The target is a helicase-related protein from Agathobaculum, possibly a single domain of it.

Target sequence: FVKTEAIRYGKVKKAILKYADKGKIVIYCTRVCDVEEMRDYLIEDCDIEADEIAICHSKLSNRAKQEQRFRSGKAHIMIATSAFGMGINIPDIRLIIVSQLPFSAASFYQMAGRAGRDGKRAKALLLWNDADFQMNLDIISNTDERAIDAVNELYAICESSDDLHDAVIGCFAKEGE

Starting minibinder sequence: MFVREPEPINDPEEINKAFDEVWERYDELVEENGGDPVLAFVELLRYLRRKGFPVSIVIVRYTREEEERFARELAR

A model of the two together, with the target as the first chain:
């Protein structure tokens, strides 16, 4: 693994272990190859059986079968690109790991909102670094300015999040805000 | 706790409605905050908490310094 990937994967492993017996987990990756690398990591380094993992991306020929394995609970971990989730309502997702920066705030909120559909507490975790941001800019470099603006918007939100997180929590803890 | 958090939404239909409202609400919040997406994000978190949305959102940045520290630890 590349050094940066080892840190990301370590944080993913830690989160998975915390949620191992709590319910279903979704891990979002940006690219198909990222999905495949994450799956190999979970099998090789997290000792997760291959039959507990479903995958979903645009290049699969058996998408419906993979989604059913996840829905039924035969596979309790889904590793996917953003292709997973259109028209999908799975009630018992307890953890969503967005393992790389998405392309927009809207995409991130859509991913996060798939957790906890049964009303029980759930967590959405976004892991990111500056290399993710640069990769996203490179991917969209020849698209229109709206796509660039969306990537920059999410970056600004994420870059400020530690400071904003503390302020928001304090606000709720202090009444009336 | 001085600020009462509402009970989490536990009705699937209400959860789906709250999720749909997030998208409409976010665009409104950006305009209400002068195009500032960071302020809109703060207000969106307040909105979700007020509605009892059951998902905690946590954003974790790891920096170049952490990457370099981890690399040094691997080299030992």
């Amino acid at each position: 693994f590349v050094k940066t990937e080892a840190i990301r994967y370590g944080k993913v492993k830690k989160a998975i272990l915390k949620y191992a017996d709590k319910g279903k987990i979704v891990i979002y990756c940006t690219r198909v190859c990222d999905v495949e690398e994450m799956r190999d990591y979970l099998i090789e380094d997290c000792d997760i059986e291959a039959d507990e993992i479903a995958i979903c991306h645009s290049k699969l020929s058996n998408r419906a079968k993979q989604e059913q394995r996840f829905r039924s609970g035969k596979a309790h971990i889904m590793i996917a690109t953003s292709a997973f989730g259109m028209g999908i309502n799975i009630p018992d997702i307890r953890l969503i790991i967005v393992s790389q920066l998405p392309f927009s705030a809207a995409s991130f909120y859509q991913m996060a909102g798939r957790a906890g559909r049964d009303g029980k507490r759930a967590k959405a975790l976004l892991l990111w670094n500056d290399a993710d941001f640069q990769m996203n800019l490179d991917i969209i470099s020849n698209t229109d300015e709206r796509a660039i603006d969306a990537v920059n918007e999410l970056y600004a939100i994420c870059e400020s999040s530690d400071d904003l997180h503390d302020a928001v929590i304090g606000c709720f803890a202090k009444e009336g805000e | 706790m001085f600020v009462r958090e509402p009970e989490p939404i536990n009705d699937p239909e209400e959860i789906n409605k709250a999720f749909d409202e997030v998208w409409e609400r976010y665009d409104e919040l950006v305009e209400e905050n002068g195009g500032d997406p960071v302020l809109a994000f703060v207000e969106l978190l307040r909105y979700l908490r007020r509605k009892g949305f059951p998902v905690s959102i946590v954003i974790v940045r790891y920096t170049r310094e952490e990457e370099e520290r981890f690399a040094r630890e691997l080299a030992r």

All structures and binding effects described here are computed predictions, not measurements.

## Mutant 1: L74A

Does L74A, in the binder's third helix, help or hurt binding?

Prediction: Neither. In the starting design, L74 makes no consistent contact with the target, and the same is true of alanine. Shortening this side chain apparently costs the interface little. The starting sequence remains the working design.

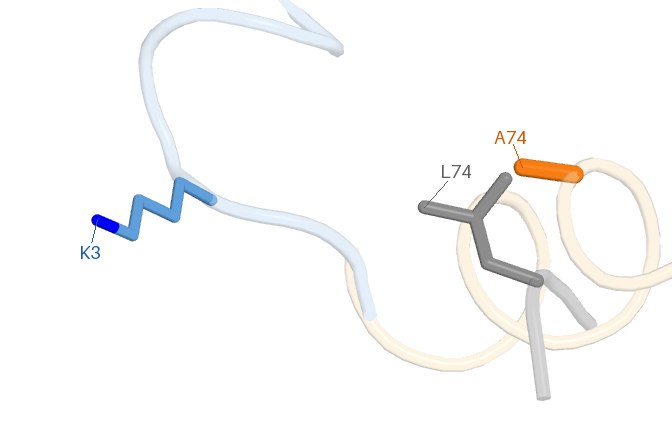
L74A and target K3, with the old side chain in gray, the new one in orange and the target in blue. These views use one predicted model apiece and draw its polar contacts as dashes; only those that persist from model to model count as bonds in the text.

## Mutant 2: Y26E

Is the Y26E mutant, altered in the first helix, a stronger binder than the working design?

Prediction: No, weaker. Binder Y26 rests against target A105, Y109 and E153 and forms a hydrogen bond with E153. The mutant cannot be placed reliably, so its contacts are unknown. Plausibly, glutamate gives up the ring's broad packing surface and brings a negative charge near the acidic E153. Y26 stays.

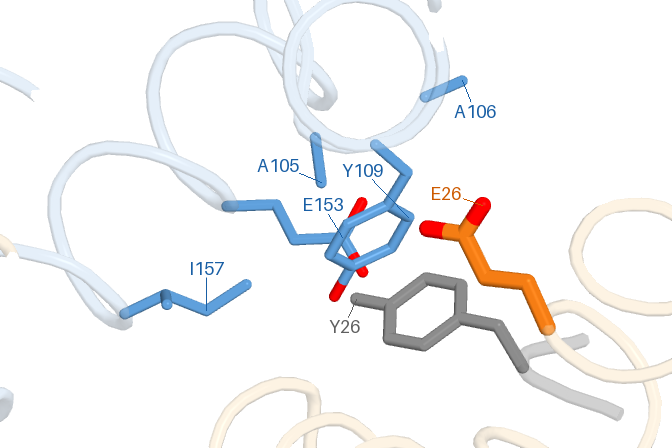
Y26E with target A105, A106, Y109, E153 and I157.

## Mutant 3: F19S

What happens to binding with F19S, also in the first helix?

Prediction: It likely stays put. Binder F19 lies against target Q110, G113 and R117, whereas serine makes a hydrogen bond to the G113 backbone. Elsewhere, binder E5 gains a salt bridge with target R121, and binder V22 meets target Y109. These gains may offset the missing ring. The mutation is not kept.

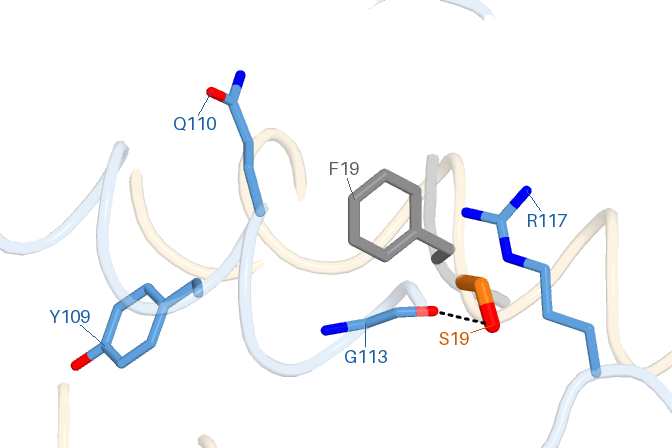
F19S with target Y109, Q110, G113 and R117.

## Mutant 4: V60L

Compare V60L, in the binder's strand, with the working design: which binds more tightly?

Prediction: Neither; they look equivalent. Both valine and leucine touch target L125 and L127 and form backbone hydrogen bonds with target L126 and W128. Only the contact with target K11 disappears. Either hydrophobic side chain seems compatible with pairing the two strands. V60 stays.

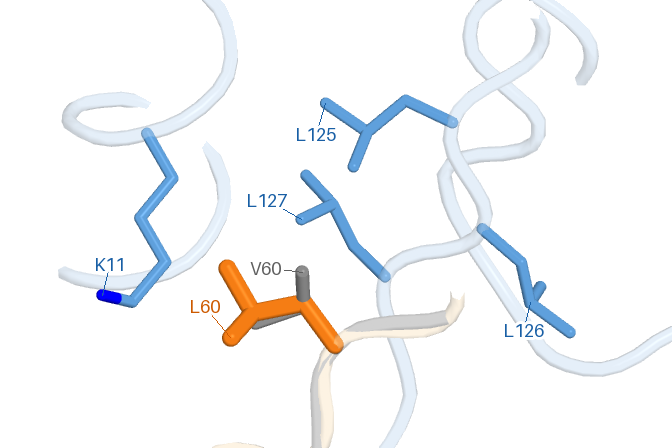
V60L with target K11, L125, L126 and L127.

## Mutant 5: F2Y

Does F2Y, in the N-terminal loop, weaken or strengthen the binder's grip?

Prediction: Neither; the grip is essentially unchanged. Binder F2 only grazes target A173, and tyrosine finds no lasting partner on the target. The added hydroxyl appears to have little to do at this edge of the interface, and the working design keeps F2.

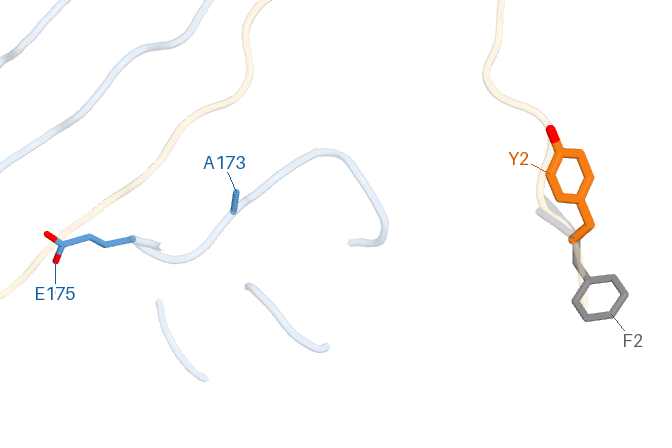
F2Y with target A173 and E175.

## Mutant 6: R61M

Does R61M, at the end of the binder's strand, help or hurt binding?

Prediction: It hurts. Binder R61 lies against target W128 and forms a salt bridge with target D130. The mutant's modelled position is too uncertain to reveal contacts. Methionine is long and flexible, but it has no charge and cannot donate a side-chain hydrogen bond, so it may be a poor match for this partly polar site. R61 stays.

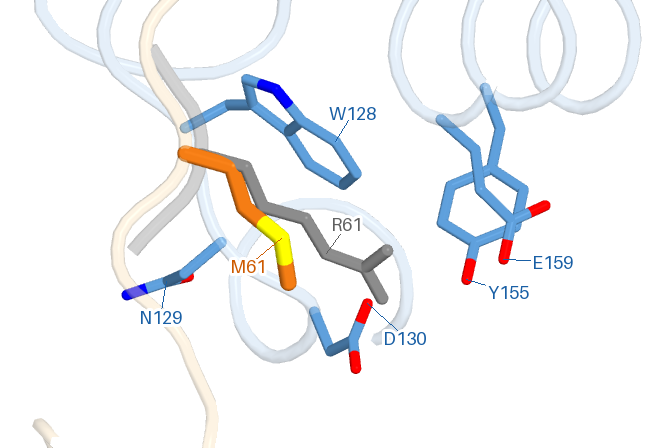
R61M with target W128, N129, D130, Y155 and E159.

## Mutant 7: V3I

Is the V3I mutant, altered in the N-terminal loop, a stronger binder than the working design?

Prediction: No, equivalent. Binder V3 sits against target F172, while isoleucine only brushes that ring. The extra carbon adds no packing, and the lighter contact carries no apparent cost, suggesting that this spot contributes little. V3 stays.

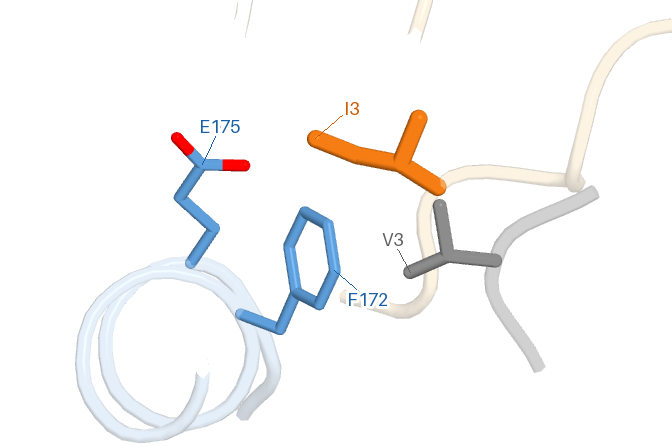
V3I with target F172 and E175, with the old binder superimposed on the new pose.

## Mutant 8: I59L

What happens to binding with I59L, in the binder's strand?

Prediction: It likely stays about the same. Binder I59 nestles among target F108, L126, C158 and S161, and leucine keeps all of these but S161. Binder V60 also loses touch with target L125, and binder E67 with target T4. This largely hydrophobic site seems to accept a side chain of the same size with different branching. I59 stays.

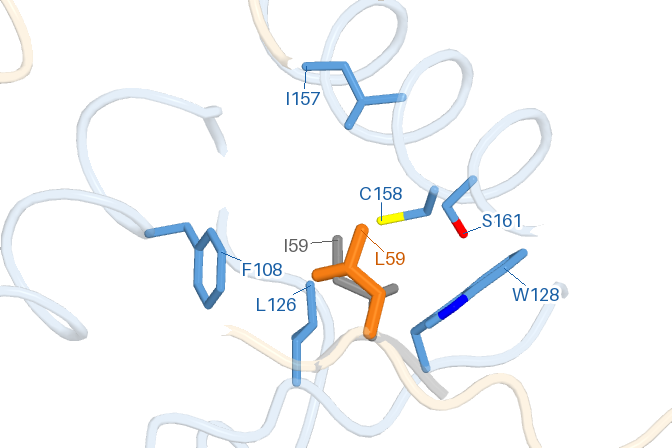
I59L with target F108, L126, W128, I157, C158 and S161.

## Mutant 9: V55S

Compare V55S, at the start of the strand, with the working design: which binds more tightly?

Prediction: The working design does. Binder V55 is in contact with target A115, A122, K123 and A124. No dependable arrangement emerges for the mutant. Serine is smaller, polar and less inclined to form a strand than valine, so it may both reduce the nonpolar packing and loosen the strand pairing. V55 stays.

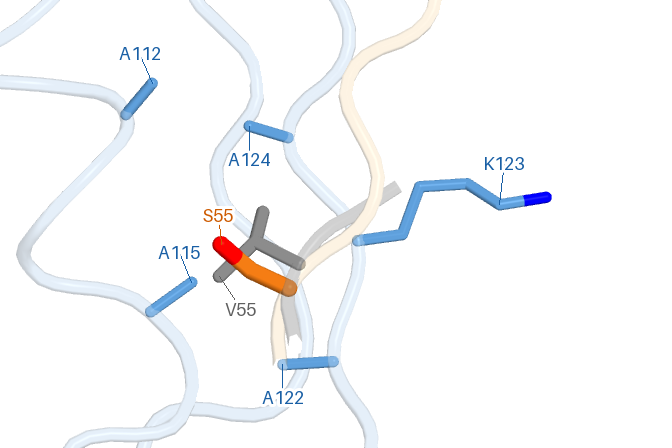
V55S with target A112, A115, A122, K123 and A124.

## Mutant 10: Y62S

Does Y62S, in the loop after the strand, weaken or strengthen the binder's grip?

Prediction: It strengthens it. Binder Y62 spreads across target I7, R8, K11, L127, W128 and N129, with hydrogen bonds to R8 and N129 and backbone pairing with W128. Of that packing, serine retains only R8. It keeps the backbone pairing and the bond to N129, however, and adds a hydrogen bond to the W128 backbone.

The surroundings shift too. Binder E67 leaves target T4 and I7 for a salt bridge with target K14, and binder F70 reaches target K11. Less favorably, binder V60 loses target L127, and binder E66 approaches the similarly charged target D162. A small polar residue may secure the end of the strand while giving the third helix room to settle differently. Y62S joins the working design.

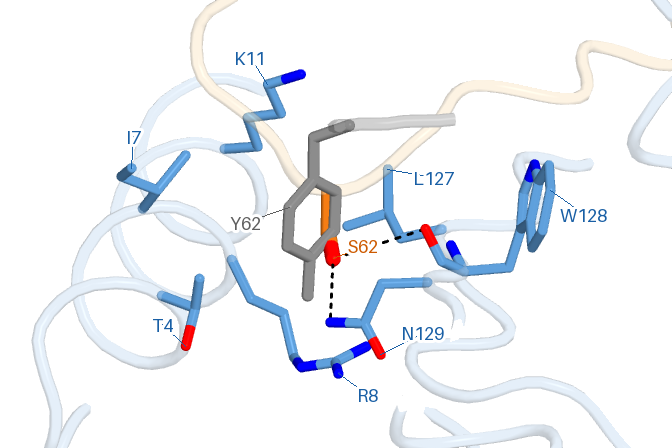
Y62S with target T4, I7, R8, K11, L127, W128 and N129.

## Mutant 11: A75S

Does A75S, near the binder's C-terminus, help or hurt binding?

Prediction: Neither. Alanine and serine both make only glancing contact with target K18. Exchanging one small side chain for another at the end of the third helix seems to matter little. The working design still carries only Y62S.

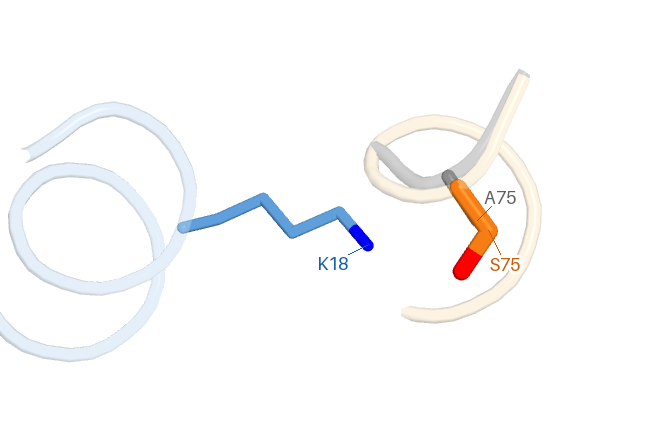
A75S with target K18.

## Mutant 12: F19N

Is the F19N mutant, altered in the first helix, a stronger binder than the working design?

Prediction: No, equivalent. Binder F19 now touches target G113 and R117. Asparagine keeps the G113 contact and forms a hydrogen bond to its backbone. Binder V22 gains contact with target Y109, and binder E65 with target I7, but binder Y26 loses its packing and hydrogen bond with target E153, and binder P37 loses target I157. As with serine, a backbone-directed hydrogen bond may help compensate for the ring. F19 stays.

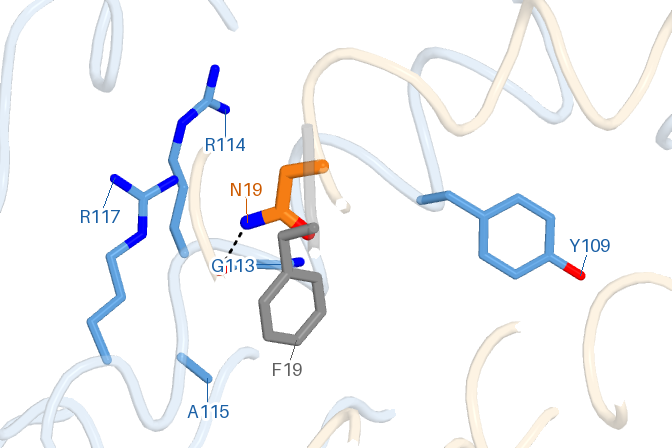
F19N with target Y109, G113, R114, A115 and R117.

## Mutant 13: R61H

What happens to binding with R61H, at the end of the strand?

Prediction: It likely stays put. In the working design, binder R61 touches target W128 and forms salt bridges with target D130 and E159, while its backbone bonds to target K11. Histidine loses the salt bridges, keeps the rest and adds target N129. Binder V38, V60 and S62 also gain packing with target I157, L127 and W128, respectively.

A salt bridge therefore looks dispensable here. Histidine and arginine both offer a flat, polar group that methionine lacks, which could explain the pattern, although R61M was tested without Y62S. R61 stays.

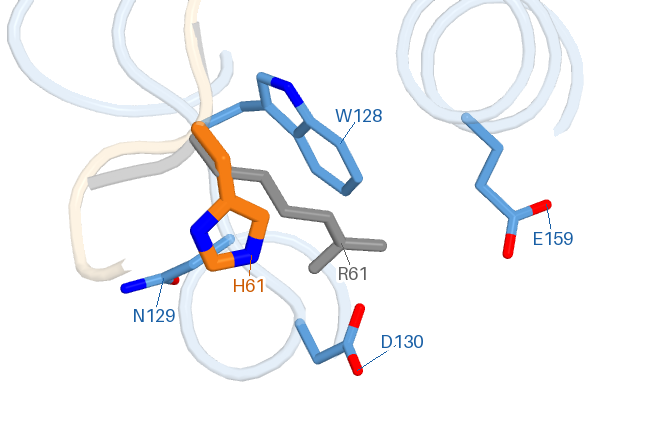
R61H with target W128, N129, D130 and E159.

## Mutant 14: V38A

Compare V38A, in the second helix, with the working design: which binds more tightly?

Prediction: The V38A mutant, by a wide margin. Binder V38 presses against target A156 and S160, whereas alanine only skims A156, I157, S160 and L164. Binder F41 switches from target Y109 to F108. Binder F19 leaves target R117 for Y109, gaining packing and a hydrogen bond involving the backbone, while binder Y26 loses Y109.

Alanine's own faint contacts do not explain so large a gain. Removing the branched side chain may let the helices seat better, and alanine also favors helix formation more than valine does. V38A joins Y62S in the working design.

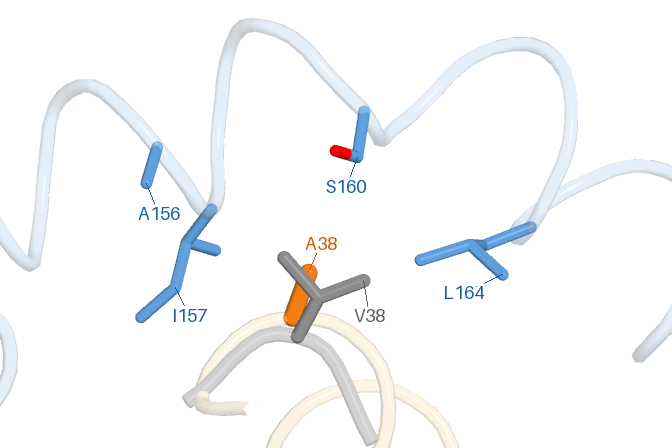
V38A with target A156, I157, S160 and L164.

## Mutant 15: P37V

Does P37V, early in the second helix, weaken or strengthen the binder's grip?

Prediction: It weakens it greatly. Proline and valine both touch target E153 and I157. Elsewhere, binder V55 gains contact with target A122, and binder R64 moves away from the similarly charged target K3. These contacts do not account for the loss. Proline's rigid ring may set the start of the helix in a shape that valine cannot maintain. P37 stays.

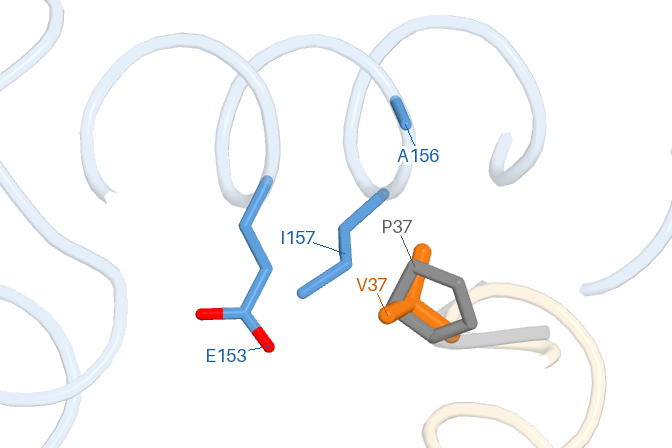
P37V with target E153, A156 and I157.

## The final design

The best design overall carries Y62S and V38A. It is predicted to bind far better than the starting design, and its interface is modelled with confidence.

Final sequence: MFVREPEPINDPEEINKAFDEVWERYDELVEENGGDPALAFVELLRYLRRKGFPVSIVIVRSTREEEERFARELAR

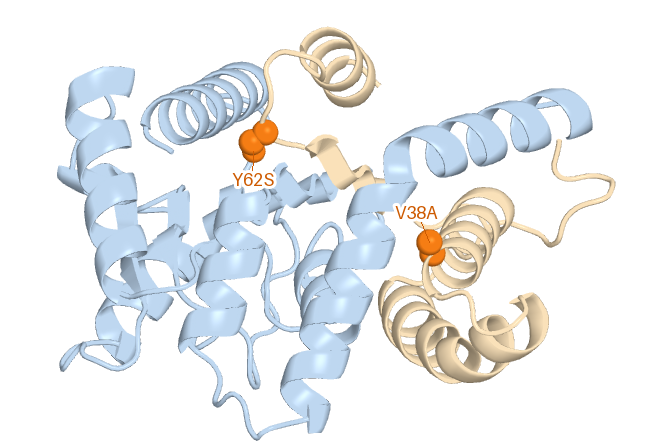
The whole final complex, with the target in pale blue, the binder in pale orange and the side chains changed by V38A and Y62S as orange spheres.

## What this target wants

The predictions favor a binder strand that pairs, backbone to backbone, with target A122, A124, L126 and W128. Hydrophobic side chains support it: valine at binder position 55, isoleucine or leucine at 59, and valine or leucine at 60. Position 61 accepts arginine or histidine beside target W128, and serine is preferred to tyrosine at 62.

Against the target's helices, the models favor binder Y26 beside target E153, proline at 37 and a small alanine at 38, with binder F41 against target F108 and I157. Binder position 19 tolerates phenylalanine, serine or asparagine. The mutations tried at 2, 3, 74 and 75 make little predicted difference, although binder L74 meets target K14, A15, K18 and Y19 in the final model, so its earlier tolerance may no longer hold.

For predicted binding, the changes to avoid are an acidic glutamate at binder position 26, a polar serine at 55, a nonpolar methionine at 61 and, above all, valine in place of P37.